The starting design is a 121-residue nanobody (VHH) that sits against a putative transcriptional regulator from Clostridia, using all three CDRs and part of its framework. The structures and effects described here are unverified predictions from a structural model, and none has been measured.

Target sequence: MNIKKLKKLRKNNDLTQKDVAELIGISRPMYNMIENGIRNPSLEVMQKIVDLFGEEAKDIFFNNGVA

Starting binder sequence: DVQLQESGGGSVQAGGSLTLSCTASGLIDIIKSMGWYRQAPGKERELIATILSTGKTFYKDSVQGRFIITRDNTGDNTKSTVTLQMNRLKPEDTAVYYCNTRNGEIDLDTWGQGTRVTVSS

Folding the sequences together gives this model.
């Protein structure tokens, strides 16, 4: 998972971590752990992040063939 | 400085519609996003919808498909207006709605006074 791209996408869209957590339906501490690479998101959370930021977010999770 | 003027609140029956408006004036060129948060009694303020200067939008799941945020791109460079069309209103939409303008890169964060919306069953 490319946590630097995730953080950049959030900041480029002018959203706080609290905003993203609320938009995708997880706790703010959980989102913080994901964005800092402490926890891996579930498939459901990955899909919500892609739905939120669009197709360019797929590079966060699927850009290398090993994932 | 950025100044905000909000309008459009009020009372409606469930199933009704309301339109909120927020006009920013002053140093509007530095605004990156404008949006709406709401706060119901006893709850934290929550993001409802936001729109970037690029036109990209974000919606909370519970309002997606019912609320529409649009930005007025008329040629007046002294003001920026954002509209929240709220359709199929439910009693749980009852709250004070706050306009917010932001550019997180420069710690710009300006809030409106709040607009009360009441949805009766």
């Amino acid at each position: 998972m490319n946590i630097k791209k995730l953080k950049k996408l959030r900041k480029n869209n002018d959203l706080t971590q609290k905003d993203v957590a609320e938009l995708i339906g997880i706790s703010r501490p959980m989102y913080n752990m994901i964005e800092n690479g402490i926890r891996n998101p579930s498939l459901e959370v990955m899909q919500k992040i892609v739905d939120l930021f669009g197709e360019e977010a797929k590079d966060i999770f699927f850009n290398n063939g090993v994932a | 400085d950025v100044q905000l003027q909000e309008s459009g609140g009020g009372s409606v029956q469930a199933g009704g519609s309301l339109t909120l408006s927020c006009t920013a004036s002053g140093l509007i060129d530095i605004i990156k996003s404008m949006g709406w948060y709401r706060q119901a009694p006893g709850k934290e303020r929550e993001l409802i919808a936001t729109i970037l200067s690029t036109g990209k939008t974000f919606y909370k799941d519970s309002v997606q498909g019912r609320f529409i945020i649009t930005r007025d791109n008329t040629g007046d460079n002294t003001k920026s207006t954002v509209t929240l069309q709220m359709n199929r209103l439910k009693p749980e939409d009852t709250a004070v709605y706050y306009c917010n303008t932001r550019n997180g890169e420069i710690d710009l964060d300006t809030w409106g006074q709040g607009t009360r919306v009441t949805v009766s069953s």

Numbering runs sequentially along each chain and follows no antibody scheme. The site is a short target loop, Asp14, Leu15 and Thr16, with its neighbouring helices. Target Asp14 hydrogen bonds to binder Ser33 in CDR1 and to the backbone of binder Gly104 in CDR3. Binder Arg102, also in CDR3, forms salt bridges with target Asp14 and Asp19, while binder Lys32 hydrogen bonds to the backbone of target Lys11 and Asn12.

In CDR2, Phe58 lies against target Asn13, Leu15, Leu23 and Leu52, the binder's own Leu52 rests on target Asn13, and binder Lys56 hydrogen bonds to target Asn13 and the backbone of target Phe53. Framework residues Tyr37, Arg45 and Leu47 meet the helical stretch bearing target Lys18, Asp19, Glu22 and Leu23. Each candidate is built on and compared with the reference, meaning the best design so far.

With the first candidate, Ser33→Asn/Asn103→Ser, predicted binding goes down. In the reference, binder Ser33 fits against target Asp14 and hydrogen bonds to it, whereas binder Asn103 only grazes that residue. A longer amide may fit less well than the small hydroxyl, but the candidate cannot be placed reliably on the target and neither change is isolated. The starting design remains the reference.

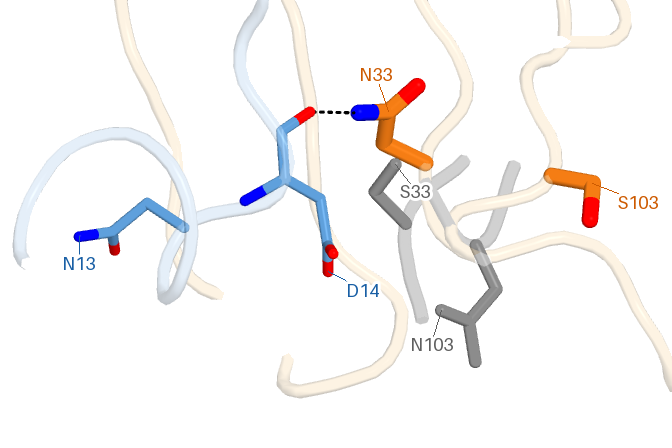
Ser33→Asn/Asn103→Ser beside target Asn13 and Asp14, with old side chains in gray, new ones in orange and target residues in blue. Dashes in these pictures mark polar contacts in a single prediction; only those that persist from model to model count as bonds in the text.

In terms of modelled binding, Tyr59→His/Gly104→Asp is a step backward from the reference. Binder Tyr59 in CDR2 only brushes target Leu23, while the Gly104 backbone hydrogen bonds to target Asp14. The new contacts are uncertain, although a carboxylate introduced so near Asp14 could be repelled by it. Neither change is kept.

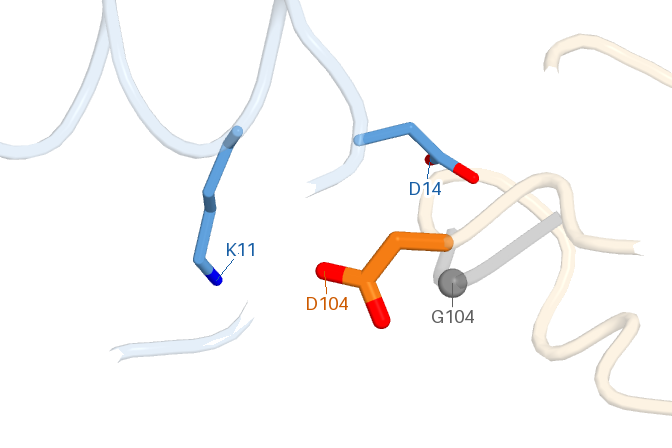
Gly104→Asp with target Lys11 and Asp14.

Should Phe58→Leu/Arg102→Trp be adopted, the target is expected to be held much more weakly. Leucine offers less surface than phenylalanine to the target's leucine-rich patch, and tryptophan cannot reproduce the arginine's salt bridges to target Asp14 and Asp19. Either loss could matter, but no dependable binding geometry emerges, and the pair is discarded.

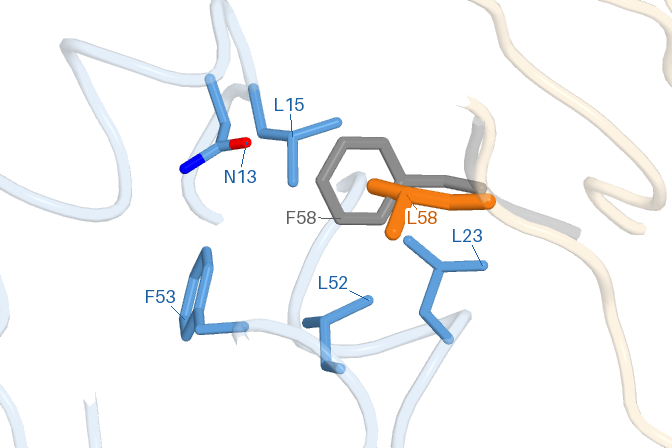
Phe58→Leu with target Asn13, Leu15, Leu23, Leu52 and Phe53.

Under Ser53→Asp/Gly104→Phe, the interface is predicted to become stronger. Binder Phe104 keeps the backbone hydrogen bond to target Asp14 and now also lies along target Asp14, Leu15 and Thr16, where glycine has no side chain to offer. Position 53 in CDR2 makes no lasting contact as either serine or aspartate. The added packing is a plausible explanation, although the two changes are not tested separately. Both are carried into the new reference.

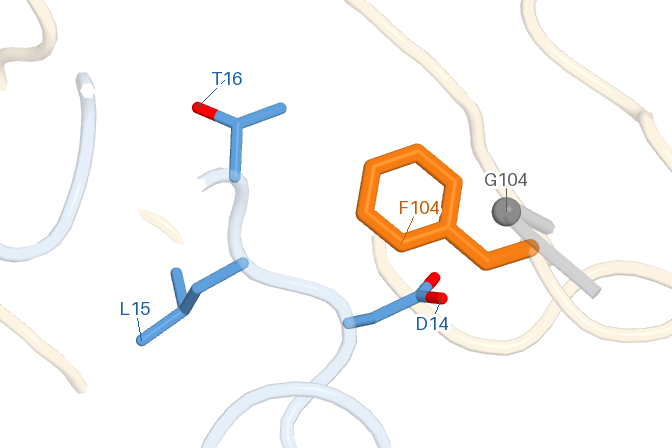
Gly104→Phe with target Asp14, Leu15 and Thr16.

Phe58→Gln/Phe104→Thr probably leaves the binder attached less tightly, according to the model. Binder Gln58 touches target Leu52 and hydrogen bonds to its backbone, but gives up target Asn13, Leu15 and Leu23. Binder Thr104 adds a hydrogen bond to target Asp14 while losing the ring's packing along the loop, and binder Tyr37 no longer rests against target Asp19. The new polar bonds apparently do not repay the lost packing, and the reference stands.

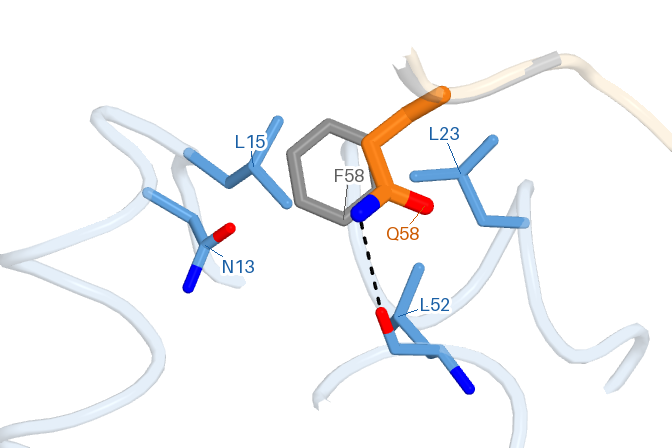
Phe58→Gln with target Asn13, Leu15, Leu23 and Leu52.

For Ser33→Gly/Tyr59→Val, computed binding falls. Binder Ser33 hydrogen bonds to target Asp14 through both backbone and side chain, whereas glycine scarcely reaches it. Binder position 59 stays at the fringe of target Leu23 with either residue. The contacts therefore point toward the loss of the serine, without proving it responsible. The candidate is set aside.

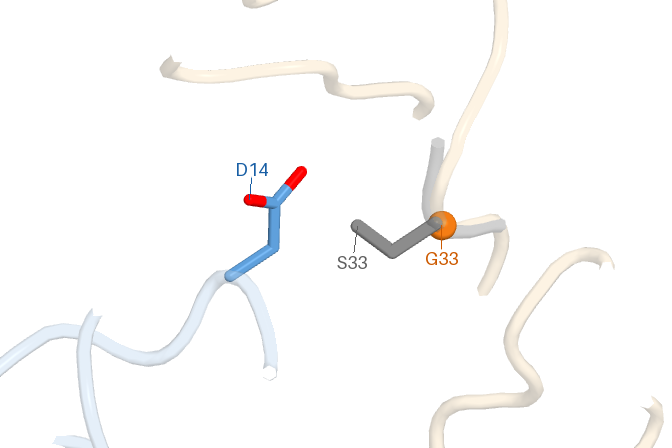
Ser33→Gly with target Asp14.

Arg102→Tyr/Phe104→Arg is a large step backward in predicted binding. It removes the salt bridge from binder Arg102 to target Asp19 along with the ring that covers the target loop, and the resulting arrangement is uncertain. CDR3 still carries an arginine and an aromatic residue, which suggests that their placement matters as well as their presence. The reference is unchanged.

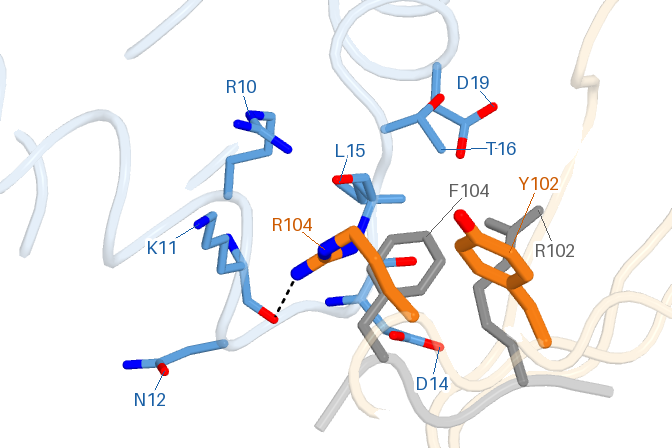
Arg102→Tyr/Phe104→Arg with target residues including Asp14, Leu15, Thr16 and Asp19.

If Ser33→His/Leu52→Ser is adopted, the binder is expected to hold the target more weakly. Binder His33 still hydrogen bonds to target Asp14 and also reaches the backbone of target Asn13. However, binder Ser52 loses the leucine's contact with Asn13, and binder Lys32 comes away from Asp14. The imidazole may disturb its neighbour, or the serine may be too short to fill the leucine's place. Both changes are dropped.

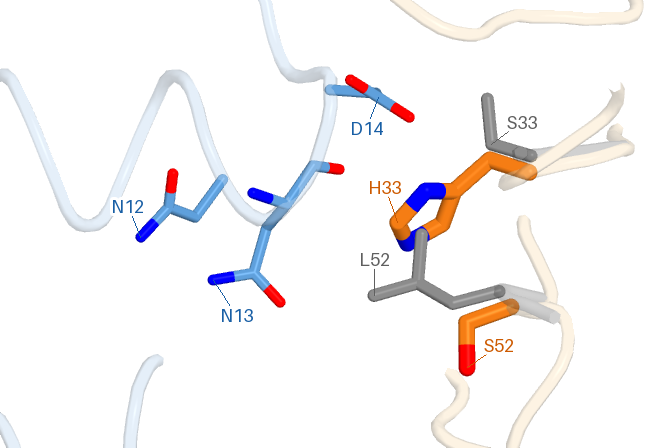
Binder Ser33→His/Leu52→Ser with target Asn12, Asn13 and Asp14.

Under Asn103→Lys/Phe104→His, the modelled interface becomes much weaker. Lysine adds length and charge at a binder position that only skims target Asp14, and histidine offers the target loop a smaller, more polar ring than phenylalanine. Without a trustworthy structure for the candidate, either explanation remains conjecture. The reference is retained.

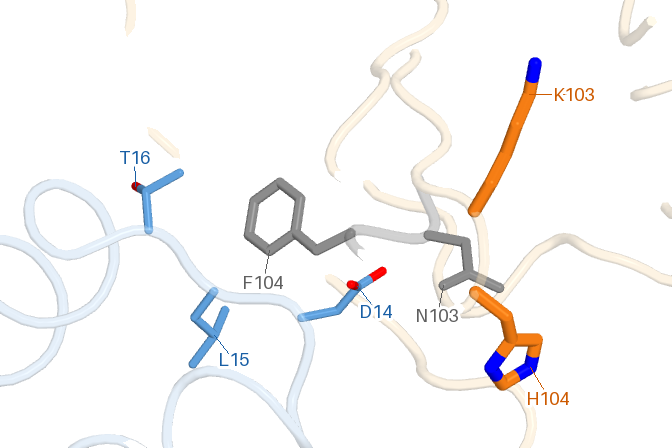
Asn103→Lys/Phe104→His laid onto the reference pose, with target Asp14, Leu15 and Thr16.

Lys32→Asp/Lys56→Phe is predicted to leave the binder gripping the target far less tightly. In the reference, these lysines donate hydrogen bonds to the backbone of target Asn12 and Phe53, respectively. Neither new side chain can do so, and binder Asp32 would bring negative charge close to target Asp14. These are chemical inferences, since the candidate's placement is unresolved, and it is not carried forward.

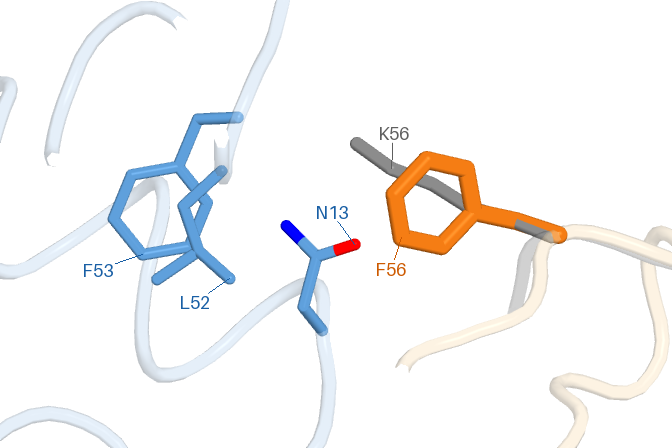
Lys56→Phe laid onto the reference pose, with target Asn13, Leu52 and Phe53.

With Asn103→Thr/Phe104→Leu, predicted binding goes down sharply. Leucine is hydrophobic but lacks the flat face that binder Phe104 presents to target Asp14, Leu15 and Thr16. Binder Asn103 has little contact to lose, yet a β-branched threonine could reshape CDR3. The model settles on no clear complex that would distinguish these possibilities, and the reference stays.

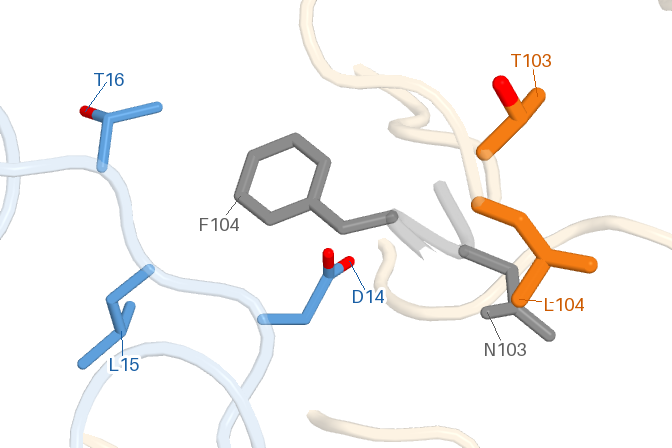
Asn103→Thr/Phe104→Leu with target Asp14, Leu15 and Thr16.

In terms of computed binding, Lys32→Thr/Phe58→Met is neither a clear gain nor a clear loss. Binder Thr32 hydrogen bonds to target Asp14 in place of the lysine's bond to the backbone of target Asn12. Binder Met58 keeps target Asn13, Leu15 and Leu52 but misses Leu23. Elsewhere, binder Glu44 gains a salt bridge to target Lys18 and binder Lys56 a hydrogen bond to the backbone of target Leu52, while binder Leu47 loses its bond to target Glu22. These shifts appear to cancel, and the reference is kept.

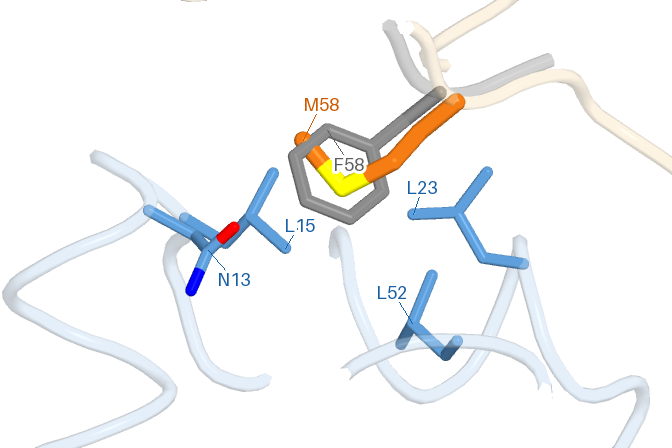
Phe58→Met with target Asn13, Leu15, Leu23 and Leu52.

Should Asp29→Phe/Asp109→Glu be adopted, the target is expected to be held much more tightly. Neither position 29 in CDR1 nor position 109 in CDR3 touches the target consistently, before or after, so the contacts do not explain the result. An indirect effect on loop shape is possible, but cannot be assigned to either change. This candidate becomes the reference.

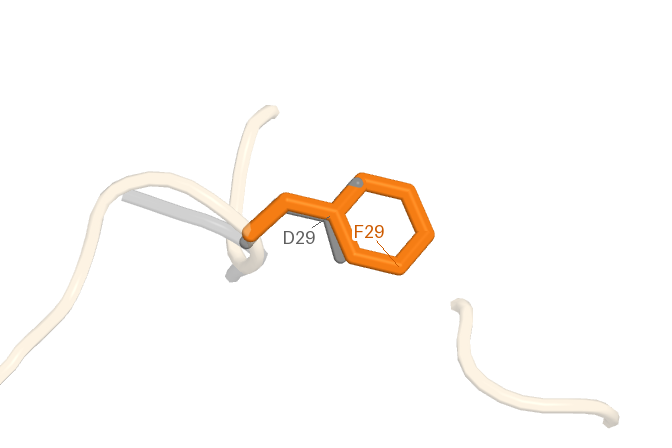
Asp29→Phe, with no target residue near enough to be drawn.

Under Ser33→Thr/Phe104→Arg, the predicted interface weakens greatly. Binder Thr33 keeps a side-chain hydrogen bond to target Asp14 but loses the backbone one. Binder Arg104 forms a salt bridge with target Asp19 but no longer covers target Leu15. Binder Arg102 also gains a salt bridge to Asp14, while binder Tyr37 loses its packing against Asp19. Extra charge pairing seems a poor substitute for close fit, even at this acidic site, and the pair is rejected.

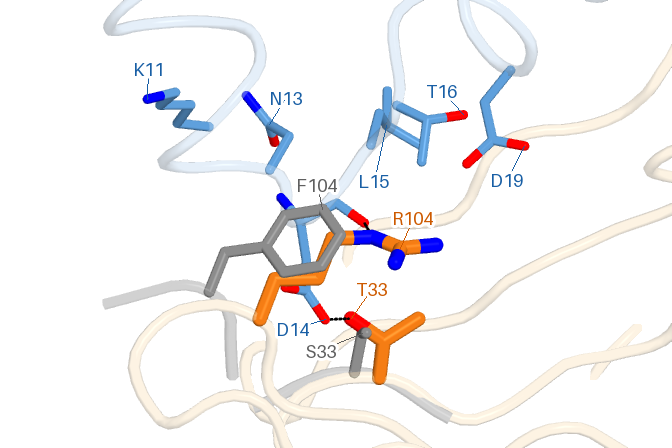
Ser33→Thr/Phe104→Arg with target residues including Asp14, Leu15, Thr16 and Asp19.

In the model, Phe58→Gly/Phe104→Asp leaves the binder far less tightly bound. Glycine removes the side chain covering the target's leucine patch, and aspartate replaces the other ring with a negative charge beside target Asp14. Lost packing and repulsion are both plausible, though the new contacts cannot be assigned with confidence. The reference holds.

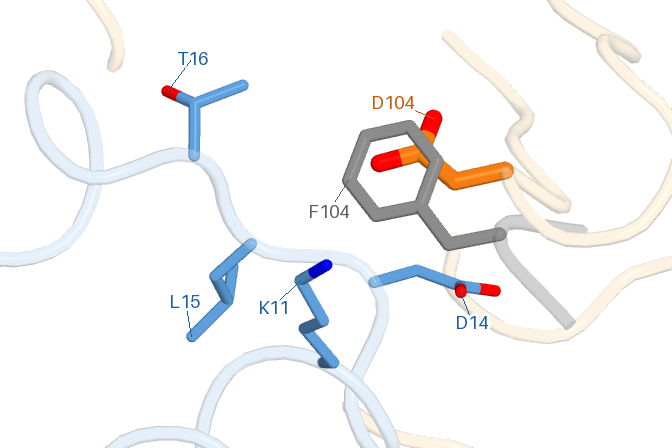
Phe104→Asp with target Lys11, Asp14, Leu15 and Thr16.

For Phe58→Met/Tyr59→Lys, computed binding falls steeply. Binder Met58 retains target Asn13 and Leu52 but loses both Leu15 and Leu23. Binder Lys59, like the tyrosine, hardly meets Leu23, and binder Lys56 gains a hydrogen bond to the backbone of target Leu52. Because Met58 is tolerated alongside Thr32 in an earlier reference, methionine alone may not explain the fall, and Lys59 or the altered background could contribute. Neither change is kept.

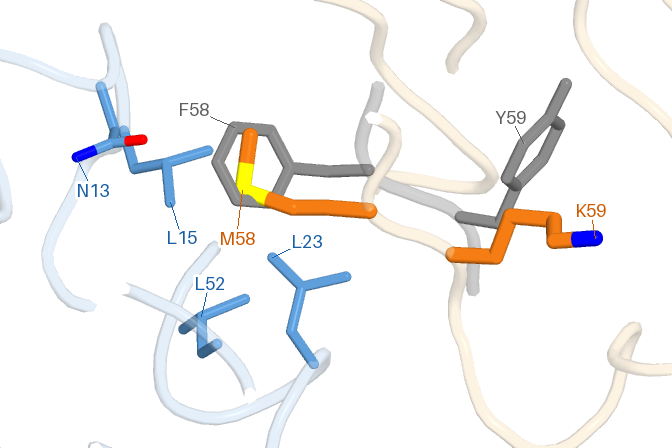
Phe58→Met/Tyr59→Lys with target Asn13, Leu15, Leu23 and Leu52.

The best design overall carries Asp29→Phe/Ser53→Asp/Gly104→Phe/Asp109→Glu. It is predicted to bind far better than the starting design, and its interface is modelled with moderate confidence.

Final binder sequence: DVQLQESGGGSVQAGGSLTLSCTASGLIFIIKSMGWYRQAPGKERELIATILDTGKTFYKDSVQGRFIITRDNTGDNTKSTVTLQMNRLKPEDTAVYYCNTRNFEIDLETWGQGTRVTVSS

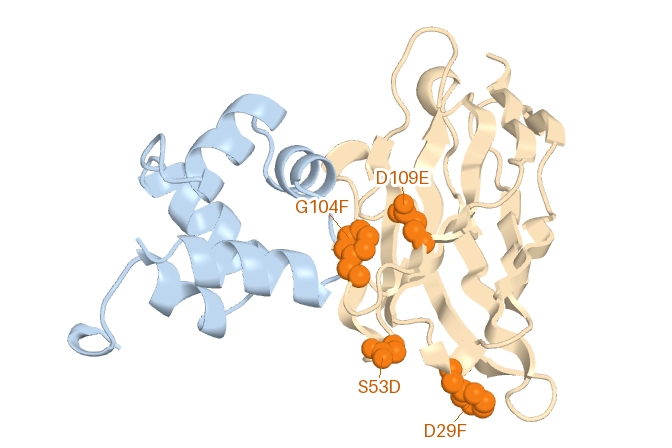
The whole final complex, with the target in pale blue, the binder in pale orange and side chains that differ from the start as orange spheres.

The predictions favor a binder that surrounds target Asp14 with hydrogen-bond donors and covers the adjacent surfaces with aromatic rings. Since all changes come in pairs, preferences at single positions are inferences. On the polar side, the favored binder residues are a small serine at 33 and an arginine at 102, which bonds to the backbone of target Asp14 and pairs with target Asp19. Binder position 32 appears to suit a donor such as lysine or threonine. For packing, phenylalanine is favored at 104, along target Asp14, Leu15 and Thr16, and at 58, over target Asn13, Leu15, Leu23 and Leu52, where methionine is tolerated in only one of its pairings. Binder Leu52 supports target Asn13, and framework Tyr37, Arg45 and Leu47, never varied here, meet the neighbouring helix.

The predictions also favor keeping binder Phe29 and Glu109 together, although neither makes a lasting contact. They disfavor candidates that put acidic side chains beside target Asp14, replace binder Ser33 or Arg102, or exchange the rings at 58 and 104 for leucine or for polar or charged residues, even when new hydrogen bonds or salt bridges form.